# A Minibinder Against a Bacterial NUDIX Protein

A cysteine sits in a loop of this bacterial NUDIX domain-containing protein, amid a nonpolar patch bordered by charged side chains. That surface was the target for a helical minibinder of 82 residues. All structures and binding outcomes described here were computed, not measured.

Target sequence: MIQQRFQLPIFTSLIVRKNHQILLLKRNKDKVCGGFYAFPGGGVDGNEPVTTATVREAQEEIGVTIDLKDLKFVHVFHFSRKNDVEYVNFFFEVQQWQGVPENKEPEKCDEAVWFDLDHLPEKILPSHQHVLAMIKNKIEFSEYGWSE

Starting binder: MSLEERFEKAFALVLKAMERFLEEGGSTRELYKELERYTEKYGIISKKDQVEFADFVLENTEDKPEELRDLVVDALLFLFGD

Folding the sequences together gives this model.
């Protein structure tokens, strides 16, 4: 019998940083939780390294070209709410790229907006608000949603 | 039954289940299955109705504690998100 291992999705997200500003994407107003901001990113497709997936998602969503050597790992979390909704999300930062970031997926995203780290919007996805706090405190790993 | 009445009835059940979950704990999977049953019971099935219901829930939980508001966002994205 083939041994079956627990499996979960892997996601990746990108913090596009210019000086003290980061780029966030505003979810389309016609989608669930429309108007909330999130980092660019998406799911890792099988047979690709997570850094490759990160560069691919950046090109697809904001139209920039990123060299793999310019990605900086900044955080990873294991996400759960009580063991049933579970995934791993990698977070990378980039400060160099080719092209001008813009919203390339208008059916999914209403706009790409730069925010100063000291004046972030209130409506950021809760898990991404958590990551911003982790990065500010130089914490590279967390277990989000593993409540006692 | 009007759409608004269906939203109000589904929301009452959804809110009660979420508050119970935060107070007593339990399986998130079982919570989400319970929430799905409530929304289906009241005909919240089309993508349009799901988006409108999600907005209704968000608007009507703005005055709740942060832990509940965060659970609401995560649950709505799990149930109805792309």
């Amino acid at each position: 019998m083939i041994q079956q291992r627990f499996q979960l999705p892997i996601f990746t997200s990108l913090i596009v940083r210019k000086n003290h500003q980061i780029l966030l994407l505003k979810r389309n107003k016609d989608k669930v939780c429309g108007g909330f901001y999130a980092f660019p990113g998406g799911g890792v497709d099988g047979n690709e390294p997570v850094t490759t997936a990160t560069v691919r998602e950046a090109q697809e969503e904001i139209g920039v070209t990123i060299d793999l050597k310019d990605l900086k790992f900044v955080h990873v979390f294991h996400f759960s709410r009580k063991n049933d909704v579970e995934y791993v999300n990698f977070f990378f930062e980039v400060q160099q790229w080719q092209g001008v970031p813009e919203n390339k997926e208008p059916e999914k995203c209403d706009e790409a907006v730069w925010f100063d780290l000291d004046h972030l919007p209130e409506k950021i996805l809760p898990s991404h608000q958590h990551v911003l706090a982790m990065i500010k405190n130089k914490i590279e790993f967390s277990e989000y949603g593993w409540s006692e | 039954m009007s759409l608004e009445e269906r939203f109000e009835k589904a929301f009452a059940l959804v809110l009660k289940a979420m508050e119970r979950f935060l107070e007593e704990g339990g399986s998130t999977r079982e919570l989400y299955k319970e929430l799905e049953r409530y929304t289906e019971k009241y005909g919240i099935i089309s993508k349009k109705d799901q988006v409108e219901f999600a907005d209704f829930v968000l608007e009507n939980t703005e005055d709740k504690p942060e832990e509940l508001r965060d659970l609401v966002v995560d649950a709505l994205l799990f149930l109805f998100g792309d």

In the starting model, binder helices 3 and 4 covered target Val32, Cys33, Phe36, Leu125 and Pro126, while helix 2 lay against the stretch from target Arg81 to Val85. Each candidate carried one substitution in the current lead, the best binder up to that point, and was carried forward only if it ranked higher.

## Helix 3 and the cysteine loop

Computed against the starting design, V51N was negative for binding. Binder Val51, in helix 3, had packed against target Asp30 and Lys31, whereas asparagine only grazed Asp30 and Val32. A polar amide was probably a poor replacement for a snug nonpolar contact.

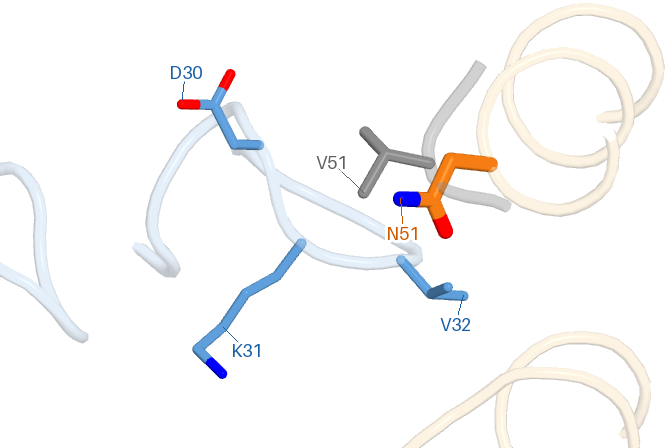
V51N beside target Asp30, Lys31 and Val32, with the old side chain gray, the new one orange and target residues blue. Only one of the repeated predictions is pictured each time, with dashes for its possible hydrogen bonds; the text goes by what most predictions agree on, which may be fewer bonds.

L58R was predicted to bind far more weakly than the current lead. Binder Leu58, also in helix 3, had rested on target Cys33 and Phe36, and with arginine no reliable complex emerged. This nonpolar surface presumably could not accommodate a long, charged side chain.

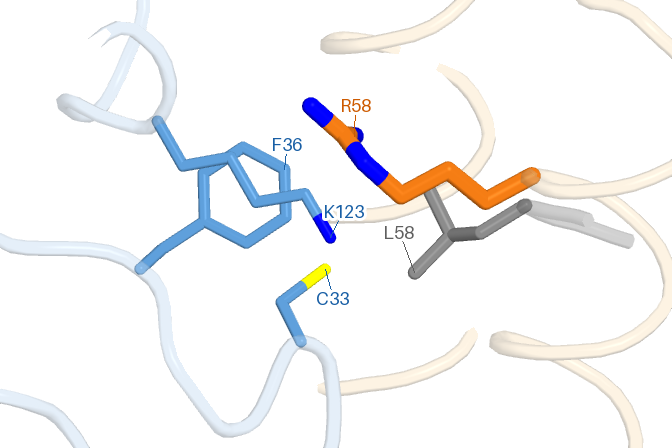
L58R laid onto the earlier design's pose, with target Cys33, Phe36 and Lys123.

## Along helix 4

Grafting E66K onto the current lead improved its modelled grip, and this candidate became the lead. Binder Glu66 had made no consistent contact with the target, but lysine formed a hydrogen bond to target Gln129. Its reach and its ability to donate hydrogen bonds plausibly extended the interface.

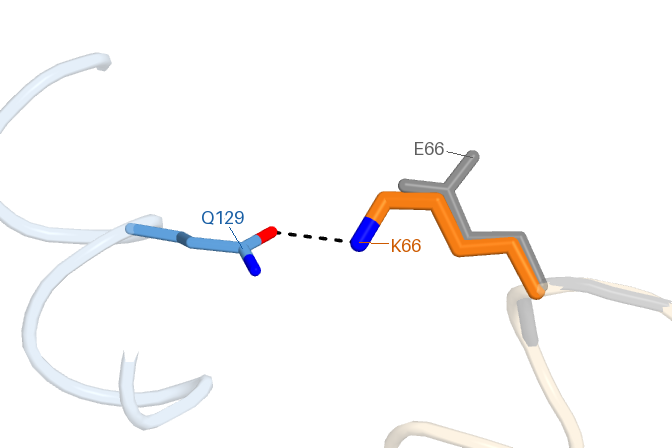
E66K near target Gln129, with the old binder laid onto the new pose.

The expected affinity of L77A showed a steep decline from the current lead. Binder Leu77 had packed against target Cys33, and the alanine candidate could not be placed on the target with confidence. Shortening the side chain likely left a gap in the nonpolar center.

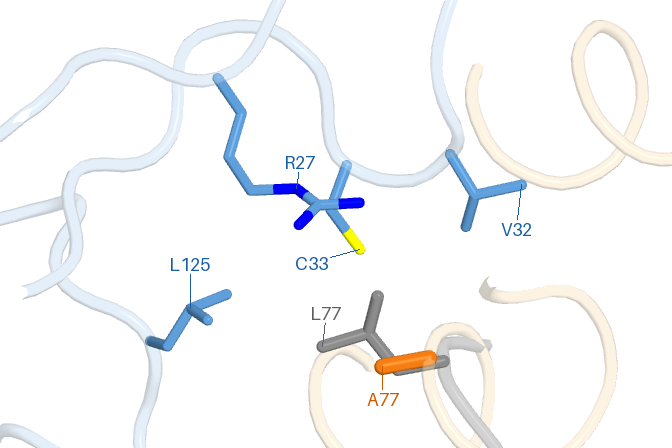
L77A among target Arg27, Val32, Cys33 and Leu125.

## Around target Arg81 and Lys82

F78A was computed to be strongly positive for binding, and the new lead thus carried both E66K and F78A. In the preceding lead, binder Phe78 of helix 4 had lain against target Arg81 and Lys82; alanine touched only Arg81. Meanwhile, binder Tyr32 gained packing against both residues, and binder Thr28 formed a backbone-to-backbone hydrogen bond with target Ser147. Removing the ring apparently let helix 2 settle more favorably, so a substitution at one position paid off at others.

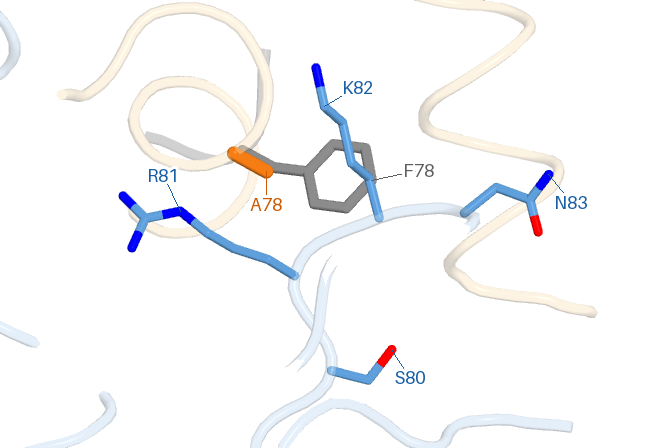
F78A beside target Ser80, Arg81, Lys82 and Asn83.

Relative to this lead, Y32S was much weaker in the prediction. Binder Tyr32, in helix 2, had packed on target Arg81 and Lys82, but serine merely brushed Lys82. The Thr28 backbone bond disappeared, as did a salt bridge from binder Glu36 to target Lys82. An aromatic ring can lie along the hydrocarbon stems of basic side chains, and here it probably steadied the neighboring contacts too.

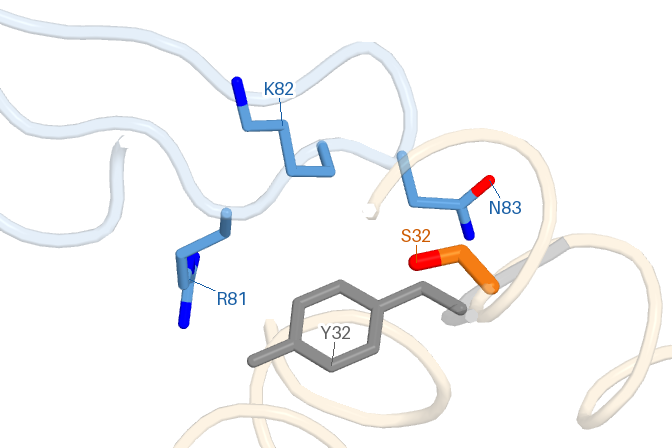
Y32S with target Arg81, Lys82 and Asn83.

Introducing A78Y greatly loosened the modelled grip. Tyrosine packed on target Val85 in place of alanine's contact with Arg81. Although binder Val51 gained a contact with target Asp30, the Thr28 backbone bond was lost, and binder Tyr32 and Glu36 both parted from target Lys82. Restoring a ring seemed to undo the arrangement that alanine had allowed.

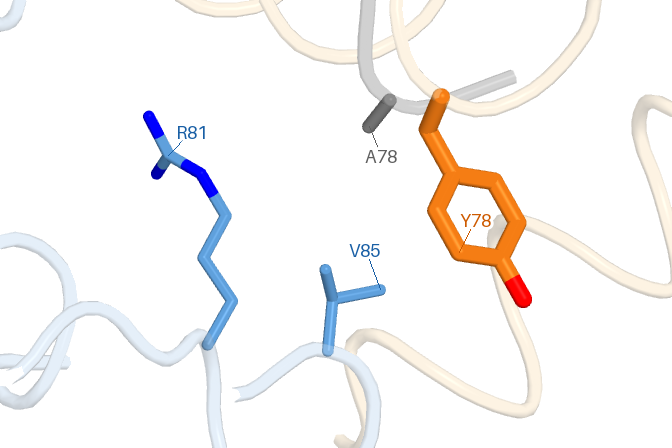
A78Y with target Arg81 and Val85.

For R29I, predicted affinity fell below that of the current lead. Binder Arg29, in helix 2, had hydrogen-bonded to target Ser80, formed a salt bridge with Glu86 and packed on Trp146. Isoleucine instead touched target Lys82 and Asn83, and the Thr28 backbone bond was lost. Nonpolar packing evidently did not replace arginine's reach and charge.

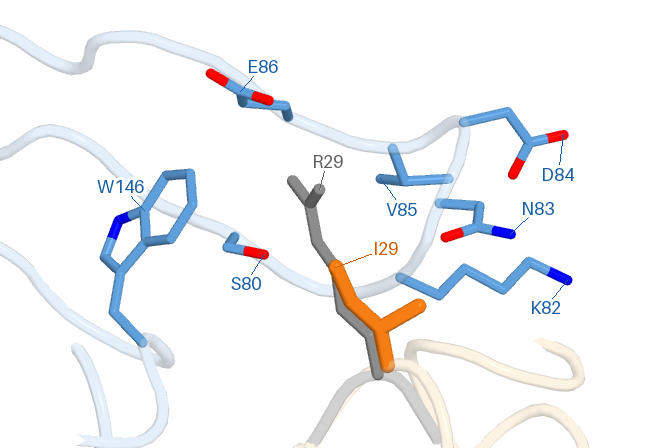
R29I with target Ser80, Lys82, Asn83, Asp84, Val85, Glu86 and Trp146.

Computed against the current lead, L79F was strongly negative for binding. Binder Leu79, in helix 4, had scarcely reached target Lys82, while phenylalanine packed against it. The added contact does not explain the loss.

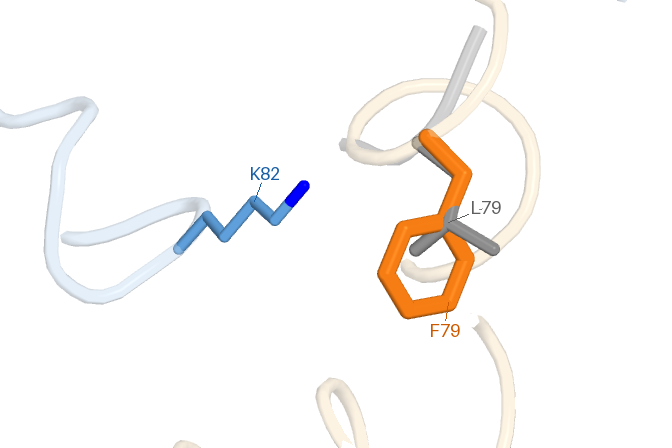
L79F beside target Lys82.

L79Q was also predicted to be weaker than the lead, though by less. Glutamine, like leucine, only skimmed target Lys82. Since both replacements fared worse without losing a contact, leucine may have mattered for the binder's own packing.

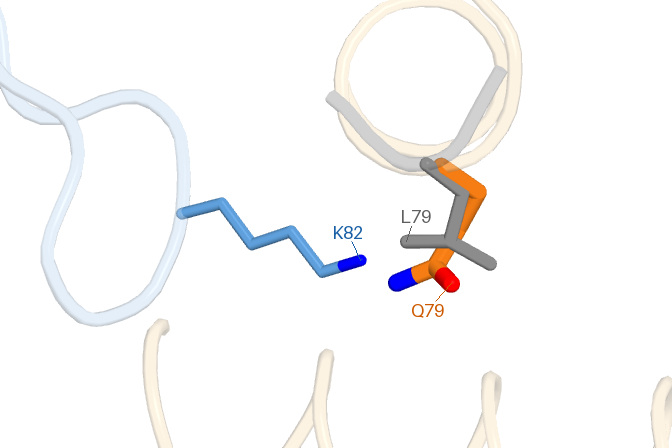
L79Q beside target Lys82.

## The nonpolar patch and the binder's C terminus

Grafting V73Y onto the current lead sharply loosened its predicted hold. Binder Val73, in helix 4, had fitted against target Phe36 and Pro126, whereas tyrosine yielded no trustworthy binding arrangement. The ring was probably too large for the space.

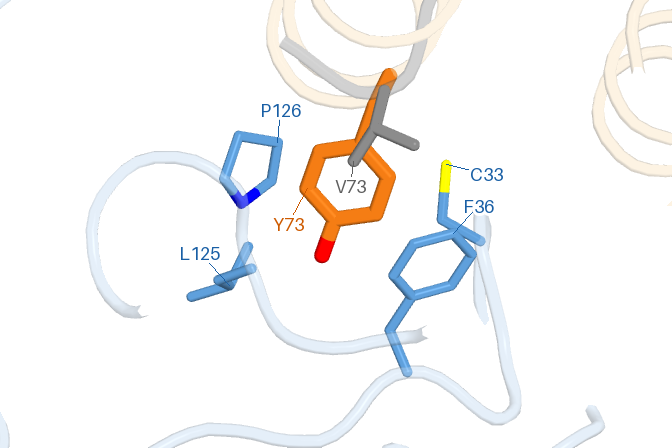
V73Y among target Cys33, Phe36, Leu125 and Pro126.

Expected affinity dropped far below the lead with F80I. Binder Phe80, near the end of helix 4, had packed on target Val32, and the isoleucine candidate had no dependable docked structure. Nonpolar character alone was apparently insufficient without the broad, flat ring.

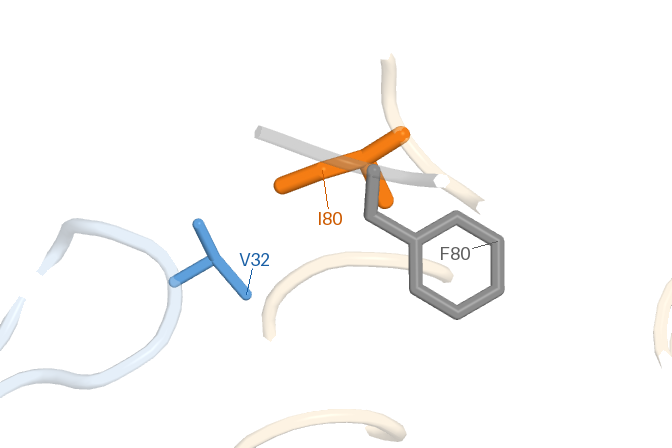
F80I beside target Val32.

D82Y was computed as negative for binding. The binder's terminal Asp82 had formed a salt bridge with target Lys31, while tyrosine found no lasting partner. A new hydrogen bond from binder Thr28 to the backbone of target Gly145 seemingly did not make up for the lost charge pair.

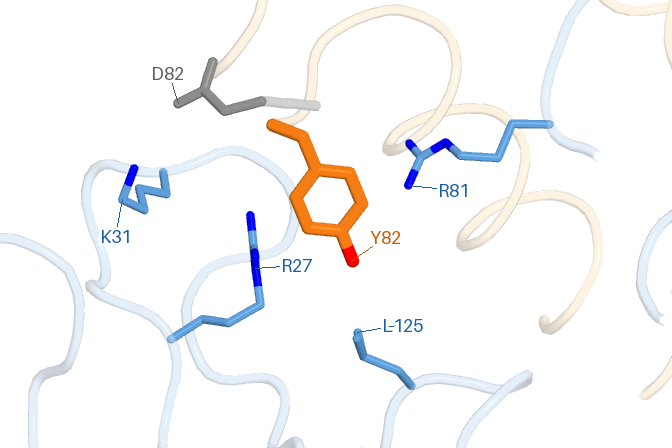
D82Y with target Arg27, Lys31, Arg81 and Leu125.

## The helix 4 face and the loop before helix 2

Compared with the current lead, A78N was far weaker in the model. Asparagine kept alanine's contact with target Arg81, packed on Lys82 and hydrogen-bonded to the Lys82 backbone. Binder Thr28 also gained a hydrogen bond to target Ser147, but binder Tyr32 lost its packing on Arg81. Together with phenylalanine and tyrosine, this suggested that leaving room at position 78 mattered more than adding contacts.

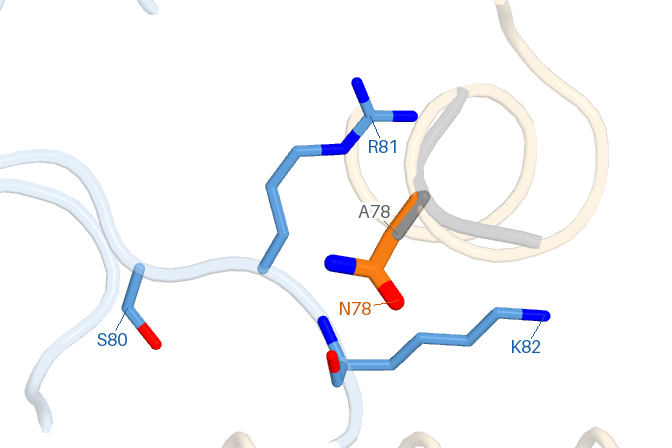
A78N with target Ser80, Arg81 and Lys82.

Placing L77T in the lead weakened its modelled grip considerably. Threonine still touched target Cys33, but the backbone hydrogen bond that Leu77 made to target Arg81 in this lead was gone. Binder Tyr32 and Ala78 also lost their packing on Arg81. As with alanine, a smaller side chain probably failed to seat helix 4 as leucine did.

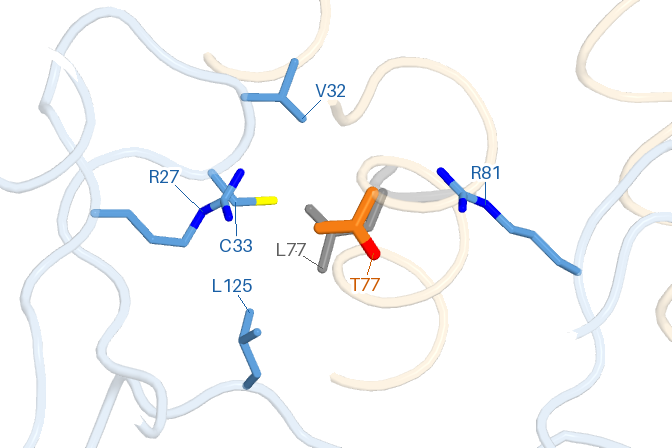
L77T among target Arg27, Val32, Cys33, Arg81 and Leu125.

The predicted affinity of D70F marked a decline from the current lead. Binder Asp70, in helix 4, had packed on target Pro126. Phenylalanine contacted both Pro126 and Gln129, but binder Lys66 lost its hydrogen bond to Gln129. The ring may have displaced the more useful interaction.

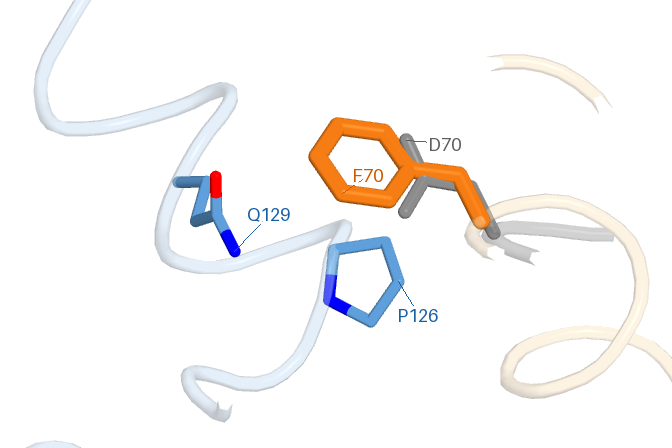
D70F with target Pro126 and Gln129.

G26M was calculated to be strongly unfavorable for binding. Binder Gly26, in the loop before helix 2, had lightly touched target Ser147 and Glu148; methionine grazed only Ser147. Binder Thr28 traded its backbone-to-backbone bond for other hydrogen bonds to target Gly145 and Ser147, and binder Glu36 gained packing on target Lys82. Glycine may have permitted a loop shape that held Thr28 in a better position.

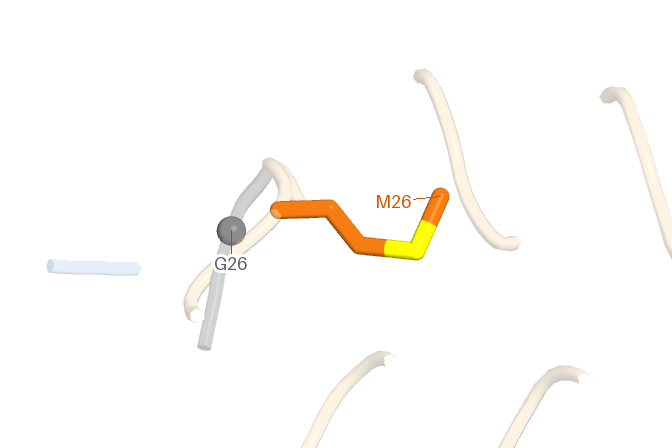
G26M, with no target residue close enough to be drawn.

V73S was predicted to bind much more weakly than the lead. Serine retained valine's contacts with target Phe36 and Pro126, but binder Leu76 lost its packing on target Cys33. With both a bulky ring and a small polar group disfavored, position 73 appeared to need a compact nonpolar side chain.

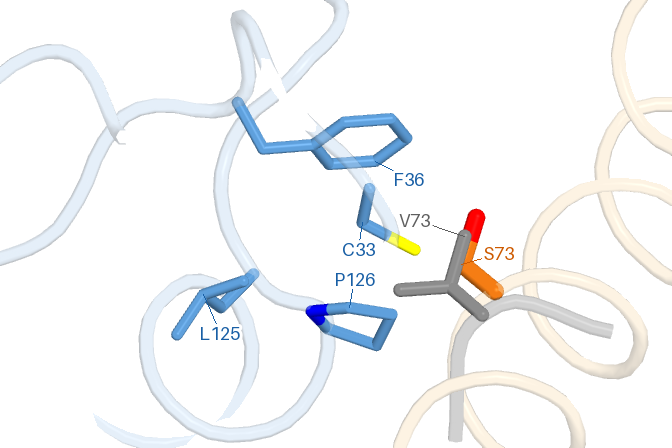
V73S among target Cys33, Phe36, Leu125 and Pro126.

Grafting F80M onto the current lead greatly loosened its computed grip. Methionine still packed on target Val32, and binder Thr28 gained a hydrogen bond to the backbone of target Gly145, so the contacts alone do not account for the result. Taken with isoleucine, it pointed to a preference for the aromatic ring.

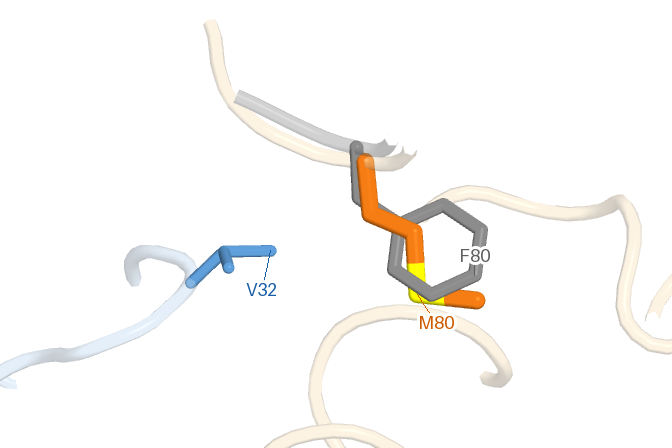
F80M beside target Val32.

## The complete interface

The best design combined E66K and F78A. It was predicted to bind far better than the starting design, with a confidently modelled interface.

Final binder: MSLEERFEKAFALVLKAMERFLEEGGSTRELYKELERYTEKYGIISKKDQVEFADFVLENTEDKPKELRDLVVDALLALFGD

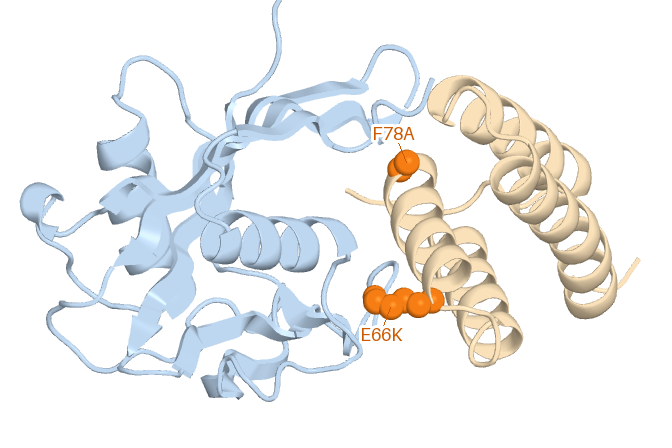
The final complex, with the target pale blue, the binder pale orange and the side chains that differ from the start as orange spheres.

The predictions favored closely fitted nonpolar side chains over target Val32, Cys33, Phe36 and Pro126: leucine at binder positions 58 and 77, valine at 73 and phenylalanine at 80. Binder Leu76 also packed there, though it was never varied. Valine was preferred at nearby position 51, and leucine at 79 despite its minimal target contact.

Beside target Arg81 and Lys82, the models favored a small alanine at binder position 78 paired with tyrosine at 32. Glycine at 26 appeared to support the backbone bond between binder Thr28 and target Ser147. Around the rim, they preferred charged binder residues with specific target partners: Arg29 with Glu86, Lys66 with Gln129 and Asp82 with Lys31.

The computed results argued against placing charge in the nonpolar patch, shrinking its leucine at 77, or adding bulk at binder positions 26, 70, 73 and 78. They favored side chains that fit while preserving their neighbors' interactions over those that simply touched more of the target.